# Reading an antibody interface with a flagellar protein

## The target and its site

Our target is a TIGR02530 family flagellar biosynthesis protein from Pseudalkalibacillus. The site centres on a helix and the loop leading into it, with neighbouring loops and strands adding charged, polar and hydrophobic surface.

Here is the target: MQRIYQSPITSSIQPNSKVVASNKRDTSTFKDYLHGQVKELKVSKHAGTRLAERNINIDQPTWDRISIKLSEANDKGIKDSLVLVGEAALVVNTDNNTVITAMNRKEASDHIFSNINGAIVLN

The binder is an antibody Fv, and it starts out as: VH: QVQLVQSGAEVKKPGSSVKVSCKASGYTSSVGSIHWVRQAPGQGLEWIGYISTIDSYTEYNQNFKDKATITADESTNTAYMELSSLRSEDTAFYFCARFDNSGAYWGQGTTVTVSS VL: DIQLTQSPSSLSASVGDRVTMSCKSSQSVYSSYNGKNNLAWYQQKPGKAPKLLIYWADKLQSGVPSRFSGSGSGTDFTLTISSLQPEDIATYYCHQTKRGTTFGGGTKLEIK

Numbering runs sequentially along each chain, with no antibody scheme applied. Nothing here comes from a measurement; every structure and every effect is a prediction.

In the starting model, CDR-H1 meets the beginning of the helix, where heavy Val31 and Ser33 hydrogen-bond to target Asp59. In CDR-H2, heavy Tyr50 rests on target Pro61, and heavy Ile54 covers target Val85 and Leu122. From CDR-L1, light Tyr33 lies against target Leu41, Gln60 and Trp63. We compare each mutant with the best design so far, which we call the template.

## The heavy chain at the helix

We begin in CDR-H1 with heavy His35→Met. The histidine has no lasting contact with the target. The edit is predicted to be harmful, and the mutant cannot be placed reliably on the target. Contacts do not explain this, though the histidine may support the loops from beneath.

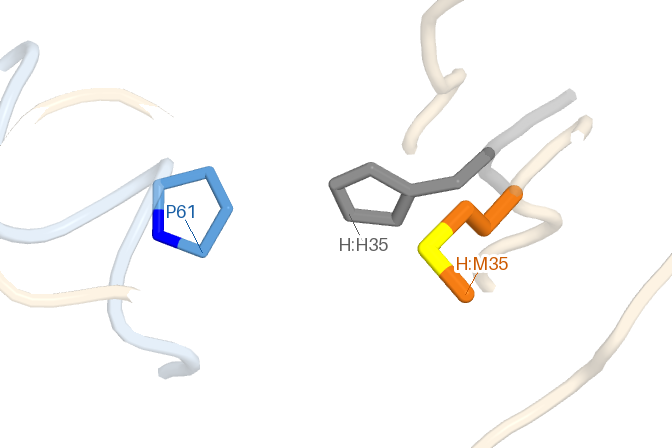
Heavy His35→Met is overlaid on the template's pose near target Pro61, with the old side chain gray, the new one orange and target residues blue. Dashes in these pictures mark polar contacts in a single prediction; the discussion ignores those that don't recur across predictions.

Now take heavy Asp55→Lys in CDR-H2, where the aspartate forms a salt bridge with target Arg65. Predicted affinity decreases, and no trustworthy pose emerges. The likely reason is electrostatic: we remove an attraction and bring a positive charge toward an arginine.

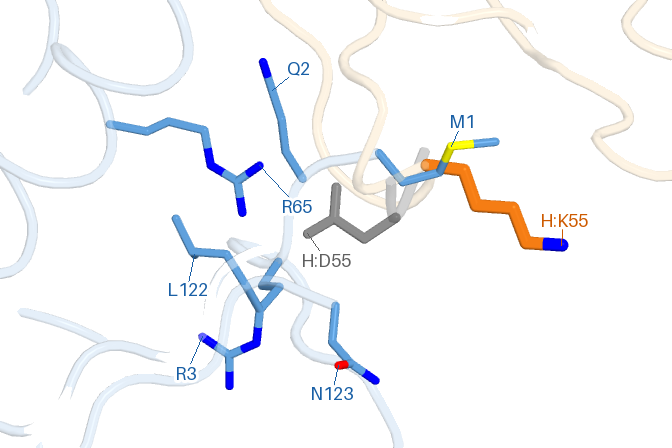
Heavy Asp55→Lys is laid onto the template's pose among target Gln2, Arg3, Arg65 and Leu122.

Back in CDR-H1, heavy Ser30→Leu replaces a serine that just grazes target Asn57. This is predicted to diminish binding, again leaving the placement uncertain. Perhaps a larger, greasy side chain is a poor match for this polar edge. The starting design is still our template.

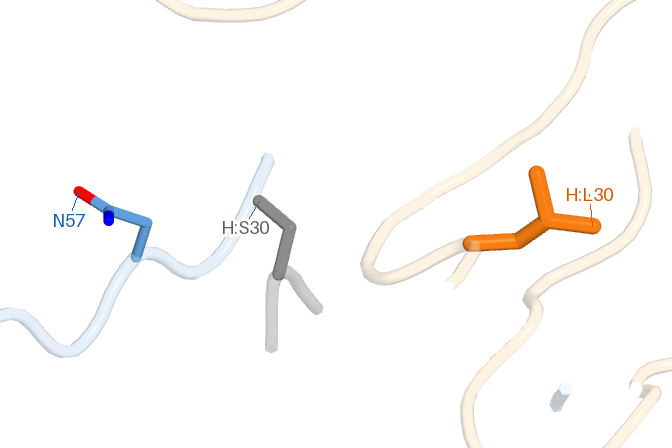
Heavy Ser30→Leu is superimposed on the template's pose beside target Asn57.

## Around CDR-L1 and CDR-H1

Crossing to CDR-L1, consider light Gly35→Asn. The glycine makes no consistent contact with the target. The edit is predicted to be helpful, and this mutant becomes the template. The asparagine hydrogen-bonds to the backbone of target Val43. As the pose shifts, light Tyr33 gives up its packing against target Glu40 and gains packing and a hydrogen bond at target Asp64. Plausibly, the amide reaches a backbone group that glycine cannot, and helps the loop settle.

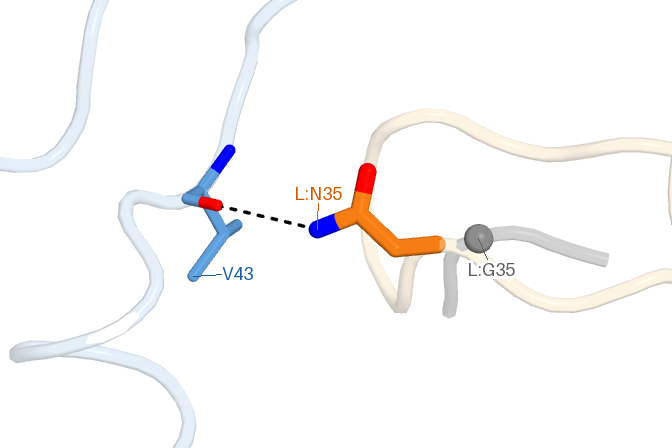
Light Gly35→Asn is shown with target Val43.

Heavy Gly32→Asn makes the same exchange in CDR-H1, at another glycine without a steady partner. Predicted affinity increases, and we carry the edit forward. The asparagine only brushes target Asn57 and Asp59, but the Fv moves: light Lys98 forms a salt bridge with target Glu40, light Arg99 meets target His35, and heavy Ile54 trades target Thr62 for Gly86. The benefit may therefore be indirect, since replacing a glycine can restrict the shapes a loop adopts.

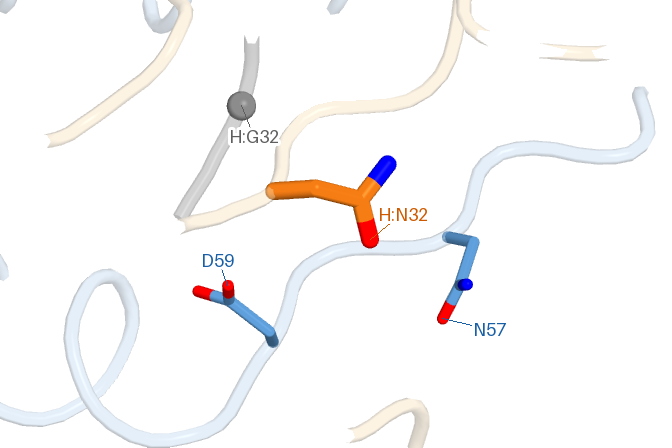
Heavy Gly32→Asn appears beside target Asn57 and Asp59.

The next mutant is heavy Ser30→Glu / heavy Tyr57→Glu / light Lys98→Asn. In the template, the serine lies against target Asn57, the CDR-H2 tyrosine against target Arg65, and the CDR-L3 lysine pairs with target Glu40. Together, the edits are expected to reduce affinity. In a shifted pose, heavy Glu57 still contacts target Arg65, while heavy Glu30 and light Asn98 merely skim target Asn123 and Gln60, respectively. Losing the salt bridge or the aromatic ring could matter, but we cannot separate the effects.

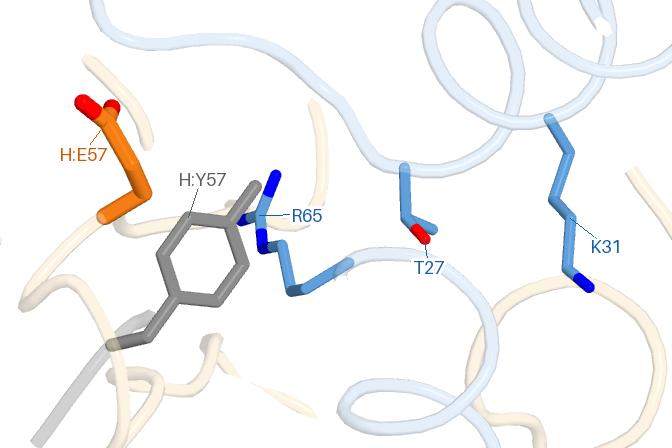
Heavy Tyr57→Glu is drawn with target Thr27, Lys31 and Arg65.

What about heavy Ser33→Lys? This CDR-H1 serine hydrogen-bonds to target Asp59 through both backbone and side chain. The edit is predicted to be strongly deleterious, and no dependable pose is found. Lysine complements aspartate in charge, but there is probably no room for it where the loop runs so close to the target.

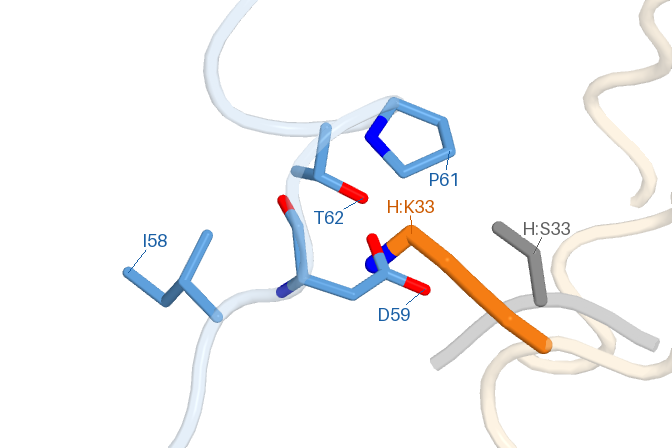
Heavy Ser33→Lys is overlaid on the template's pose with target Ile58, Asp59, Pro61 and Thr62.

In CDR-L1, light Tyr30→Ile changes a residue in only glancing contact with target Glu40. It is predicted to be neutral, so the template stays. Isoleucine makes the same faint contact; as the pose shifts, heavy Asp55 reaches target Asn123 and light Arg99 leaves target His35. Apparently this ring contributes little to the interface.

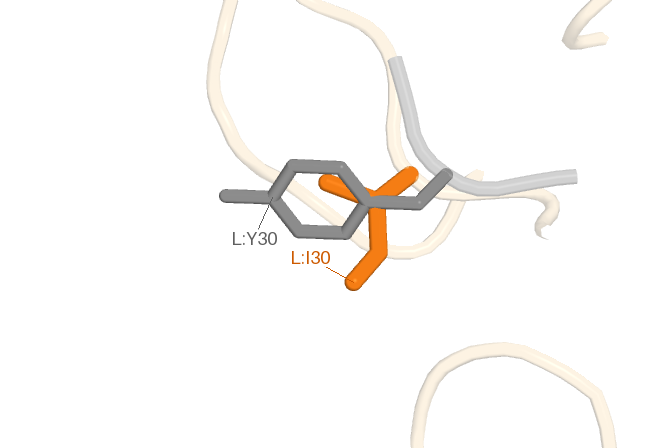
Light Tyr30→Ile is shown with no target residue near enough to draw.

Nearby is light Ser32→Thr. The serine hydrogen-bonds to target Glu40 and the backbone of target Leu41, and leans on target Lys42. Predicted affinity is essentially unchanged, and we keep serine. Threonine preserves those interactions, engages target Glu40 further and adds a backbone hydrogen bond with target Val43. Either small hydroxyl residue seems to serve, and extra contacts need not mean a better design.

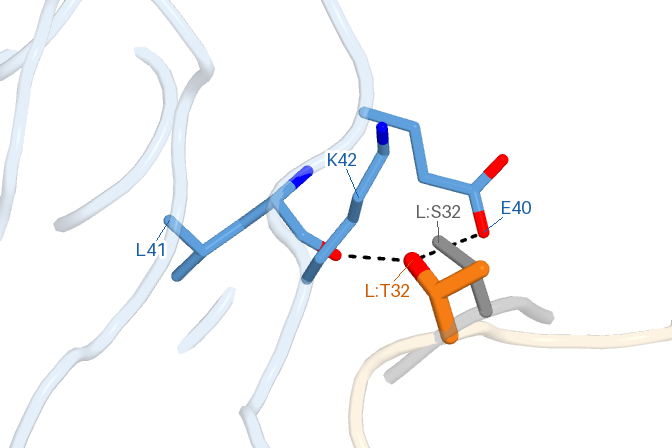
Light Ser32→Thr sits alongside target Glu40, Leu41 and Lys42.

Now we combine heavy Ser33→Ala / heavy Ser102→Thr / light Arg99→Lys. Heavy Ser33 has its hydrogen bonds to target Asp59, heavy Ser102 in CDR-H3 has no regular partner, and light Arg99 in CDR-L3 touches target His35. This mutant is predicted to boost binding greatly, and all three edits enter the template.

The alanine keeps the backbone hydrogen bond to target Asp59 and nestles against target Pro61. Heavy Thr102 grazes target Asn57, and light Lys99 has no persistent contact. The pose adjusts, letting heavy Asn32 bond to the backbone of target Asn57 and pack against target Ile58. A methyl group against a proline ring is an appealing explanation, but no mutant isolates it, so the credit belongs to the set.

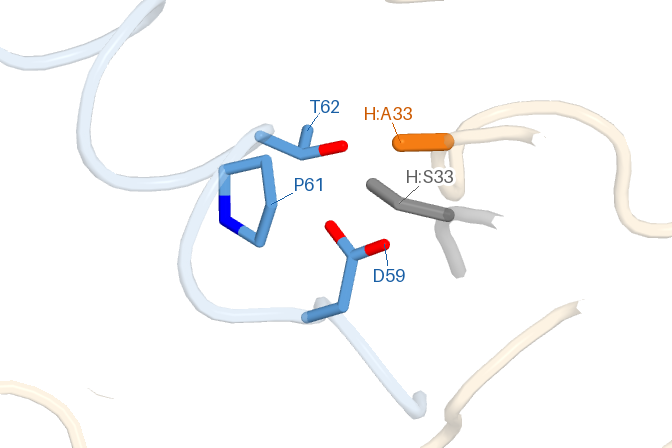
Heavy Ser33→Ala is pictured with target Asp59, Pro61 and Thr62.

## CDR-H2 and its neighbours

Consider heavy Tyr57→Asp. In the current template, the tyrosine hydrogen-bonds to the backbone of target Lys24 and Arg25, and lies against both residues and target Arg65. Predicted affinity decreases sharply. In the shifted pose, aspartate makes a salt bridge with target Arg65 but loses the loop carrying target Lys24 and Arg25. The new charge pair apparently cannot make up for the reach and broad surface of tyrosine.

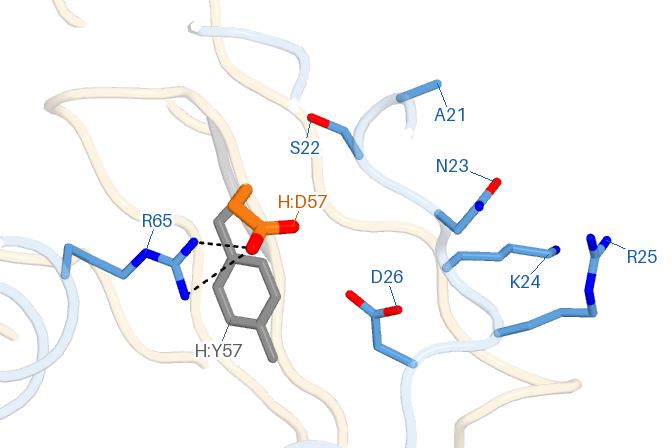
Heavy Tyr57→Asp is shown with target Ala21 through Asp26 and Arg65.

We meet that edit again in heavy Ser30→Asn / heavy Tyr57→Asp / light Asn38→Leu. The serine now has no stable contact, the tyrosine spans the target loop and helix, and the CDR-L1 asparagine rests on target Gln60. The combination is predicted to be harmful. Heavy Asp57 pairs with target Lys31, heavy Asn30 stays unengaged, and light Leu38 keeps target Gln60. The altered pose also brings heavy Glu59 near target Asp32 and pulls light Ser32 off target Lys42 and Val43. Both charge repulsion and lost contacts may contribute.

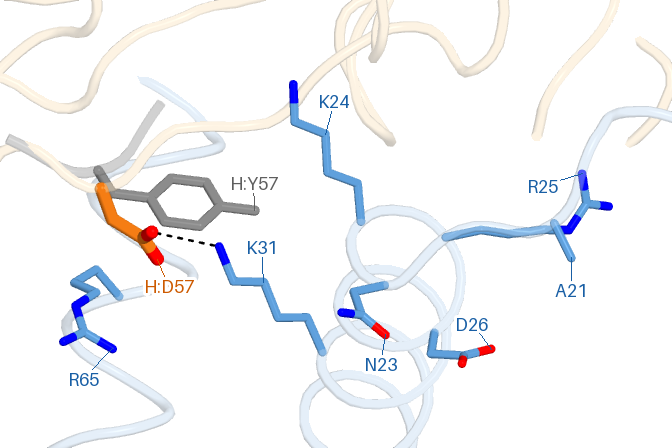
Heavy Tyr57→Asp appears near target Lys24, Arg25, Lys31 and Arg65.

Heavy Tyr57→Lys puts the opposite charge in place of that same ring, with its contacts to target Lys24, Arg25 and Arg65. This is expected to reduce affinity substantially. Lysine remains against target Arg65 but lets go of the other two. Since either charge alone is costly, the missing tyrosine contacts look like the common cause.

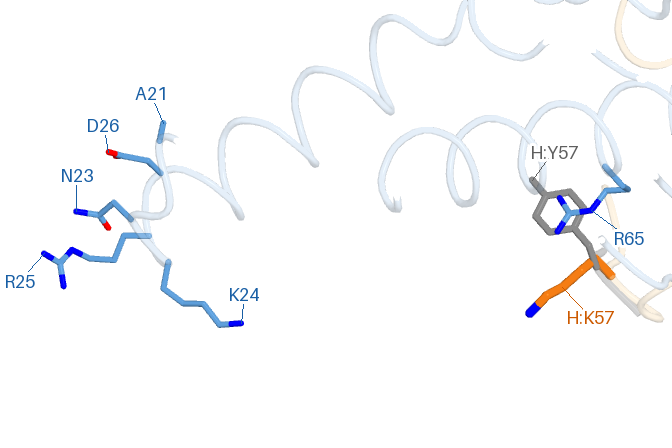
Heavy Tyr57→Lys is drawn with target Lys24, Arg25, Asp26 and Arg65.

Next comes heavy Tyr57→Asp / light Asn38→Leu / light Gly100→Leu. The tyrosine bridges the target loop and Arg65, the asparagine touches target Gln60, and the CDR-L3 glycine has no steady contact. The mutant is predicted to be neutral, and the template stands.

Heavy Asp57 only skims target Phe30, Lys31 and Arg65; light Leu38 stays on target Gln60, and light Leu100 finds no lasting partner. In the new pose, heavy Tyr50 and Ser52 hydrogen-bond to target Arg65, while heavy Asn101 loses a hydrogen bond to target Asn57. This rearrangement may offset the missing tyrosine, although we cannot assign it to one edit.

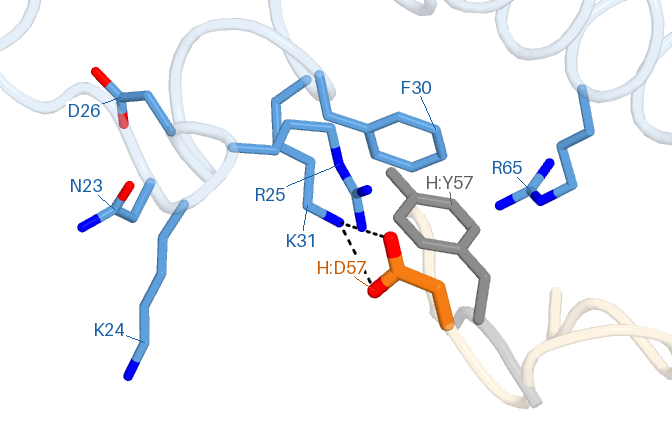
Heavy Tyr57→Asp is seen among target Lys24, Arg25, Phe30, Lys31 and Arg65.

In neighbouring CDR-H1, we have heavy Ala33→Trp. The alanine touches target Pro61, and its backbone bonds to target Asp59. The edit is predicted to diminish binding severely, leaving no reliable pose to inspect. Taken with the lysine result, this suggests a space too tight for large side chains, whether charged or aromatic.

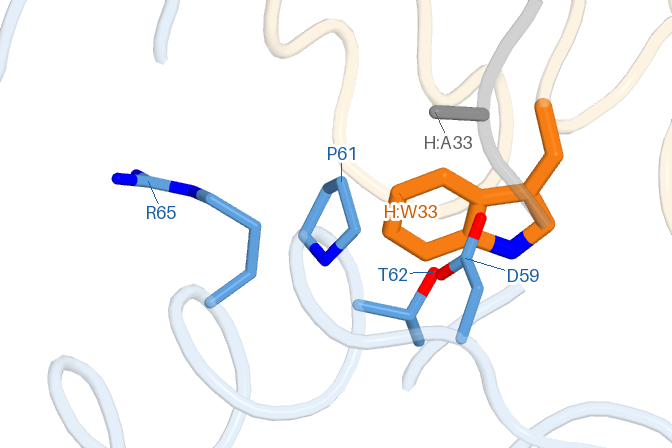
Heavy Ala33→Trp is laid onto the template's pose with target Asp59, Pro61, Thr62 and Arg65.

Now take heavy Ser30→Asn / heavy Thr53→Arg / heavy Tyr57→Asp. The serine is unengaged, the CDR-H2 threonine brushes target Asn123, and the tyrosine holds target Lys24, Arg25 and Arg65. This mutant is predicted to be deleterious. The pose shifts, and heavy Asp57 forms salt bridges with target Lys31 and Arg65, while the other new residues make no sustained contact. The salt bridges seem not to repay the lost loop contacts, though the accompanying edits may carry costs too.

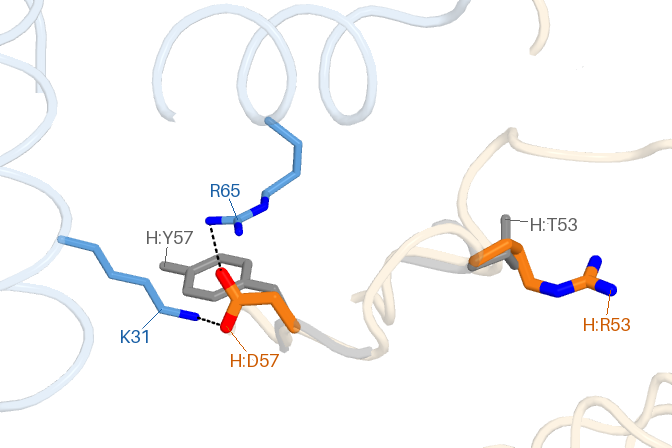
Heavy Thr53→Arg / heavy Tyr57→Asp is shown with target Lys31 and Arg65, the template laid onto the mutant's pose.

## The interface as a whole

The best design carries heavy Gly32→Asn / heavy Ser33→Ala / heavy Ser102→Thr / light Gly35→Asn / light Arg99→Lys. It is predicted to bind far better than the starting design, and its interface is modelled with confidence.

Its sequence is: VH: QVQLVQSGAEVKKPGSSVKVSCKASGYTSSVNAIHWVRQAPGQGLEWIGYISTIDSYTEYNQNFKDKATITADESTNTAYMELSSLRSEDTAFYFCARFDNTGAYWGQGTTVTVSS VL: DIQLTQSPSSLSASVGDRVTMSCKSSQSVYSSYNNKNNLAWYQQKPGKAPKLLIYWADKLQSGVPSRFSGSGSGTDFTLTISSLQPEDIATYYCHQTKKGTTFGGGTKLEIK

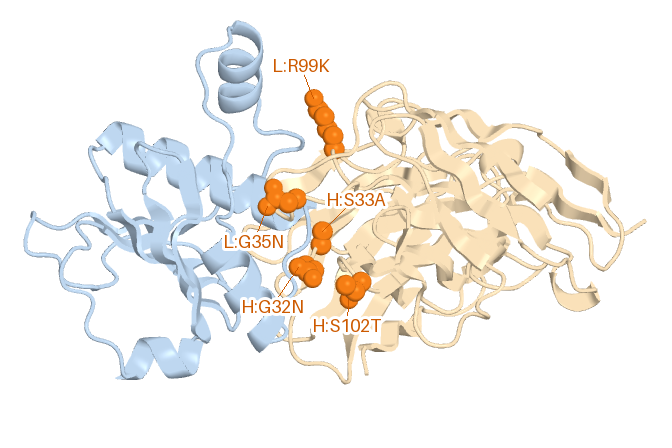
The whole final complex shows the target in pale blue, the binder in pale orange and the side chains that differ from the start as orange spheres.

So what does this target want? The predictions favor a close fit along target Asn57 through Thr62. That means backbone hydrogen bonds from heavy Val31 and Ala33, amides at heavy Asn32 and Asn101 to meet the target backbone, and a small side chain at heavy 33 beside target Pro61.

In CDR-H2, they favor a hydrophobic heavy Ile54 against target Leu122, an acid at heavy 55 facing target Arg65, and tyrosine at heavy 57 linking the target helix and loop. On the light chain, they favor a small hydroxyl residue at 32 and Tyr33 against target Trp63 and Asp64. Asparagine is preferred to glycine at light 35, although its hydrogen bond is not among the final contacts.

The predictions argue against bulk at heavy 33, a positive charge at heavy 55, leucine at heavy 30 and methionine at heavy 35. They also discourage trading heavy Tyr57 for a charged residue, which at best breaks even in the company of other edits.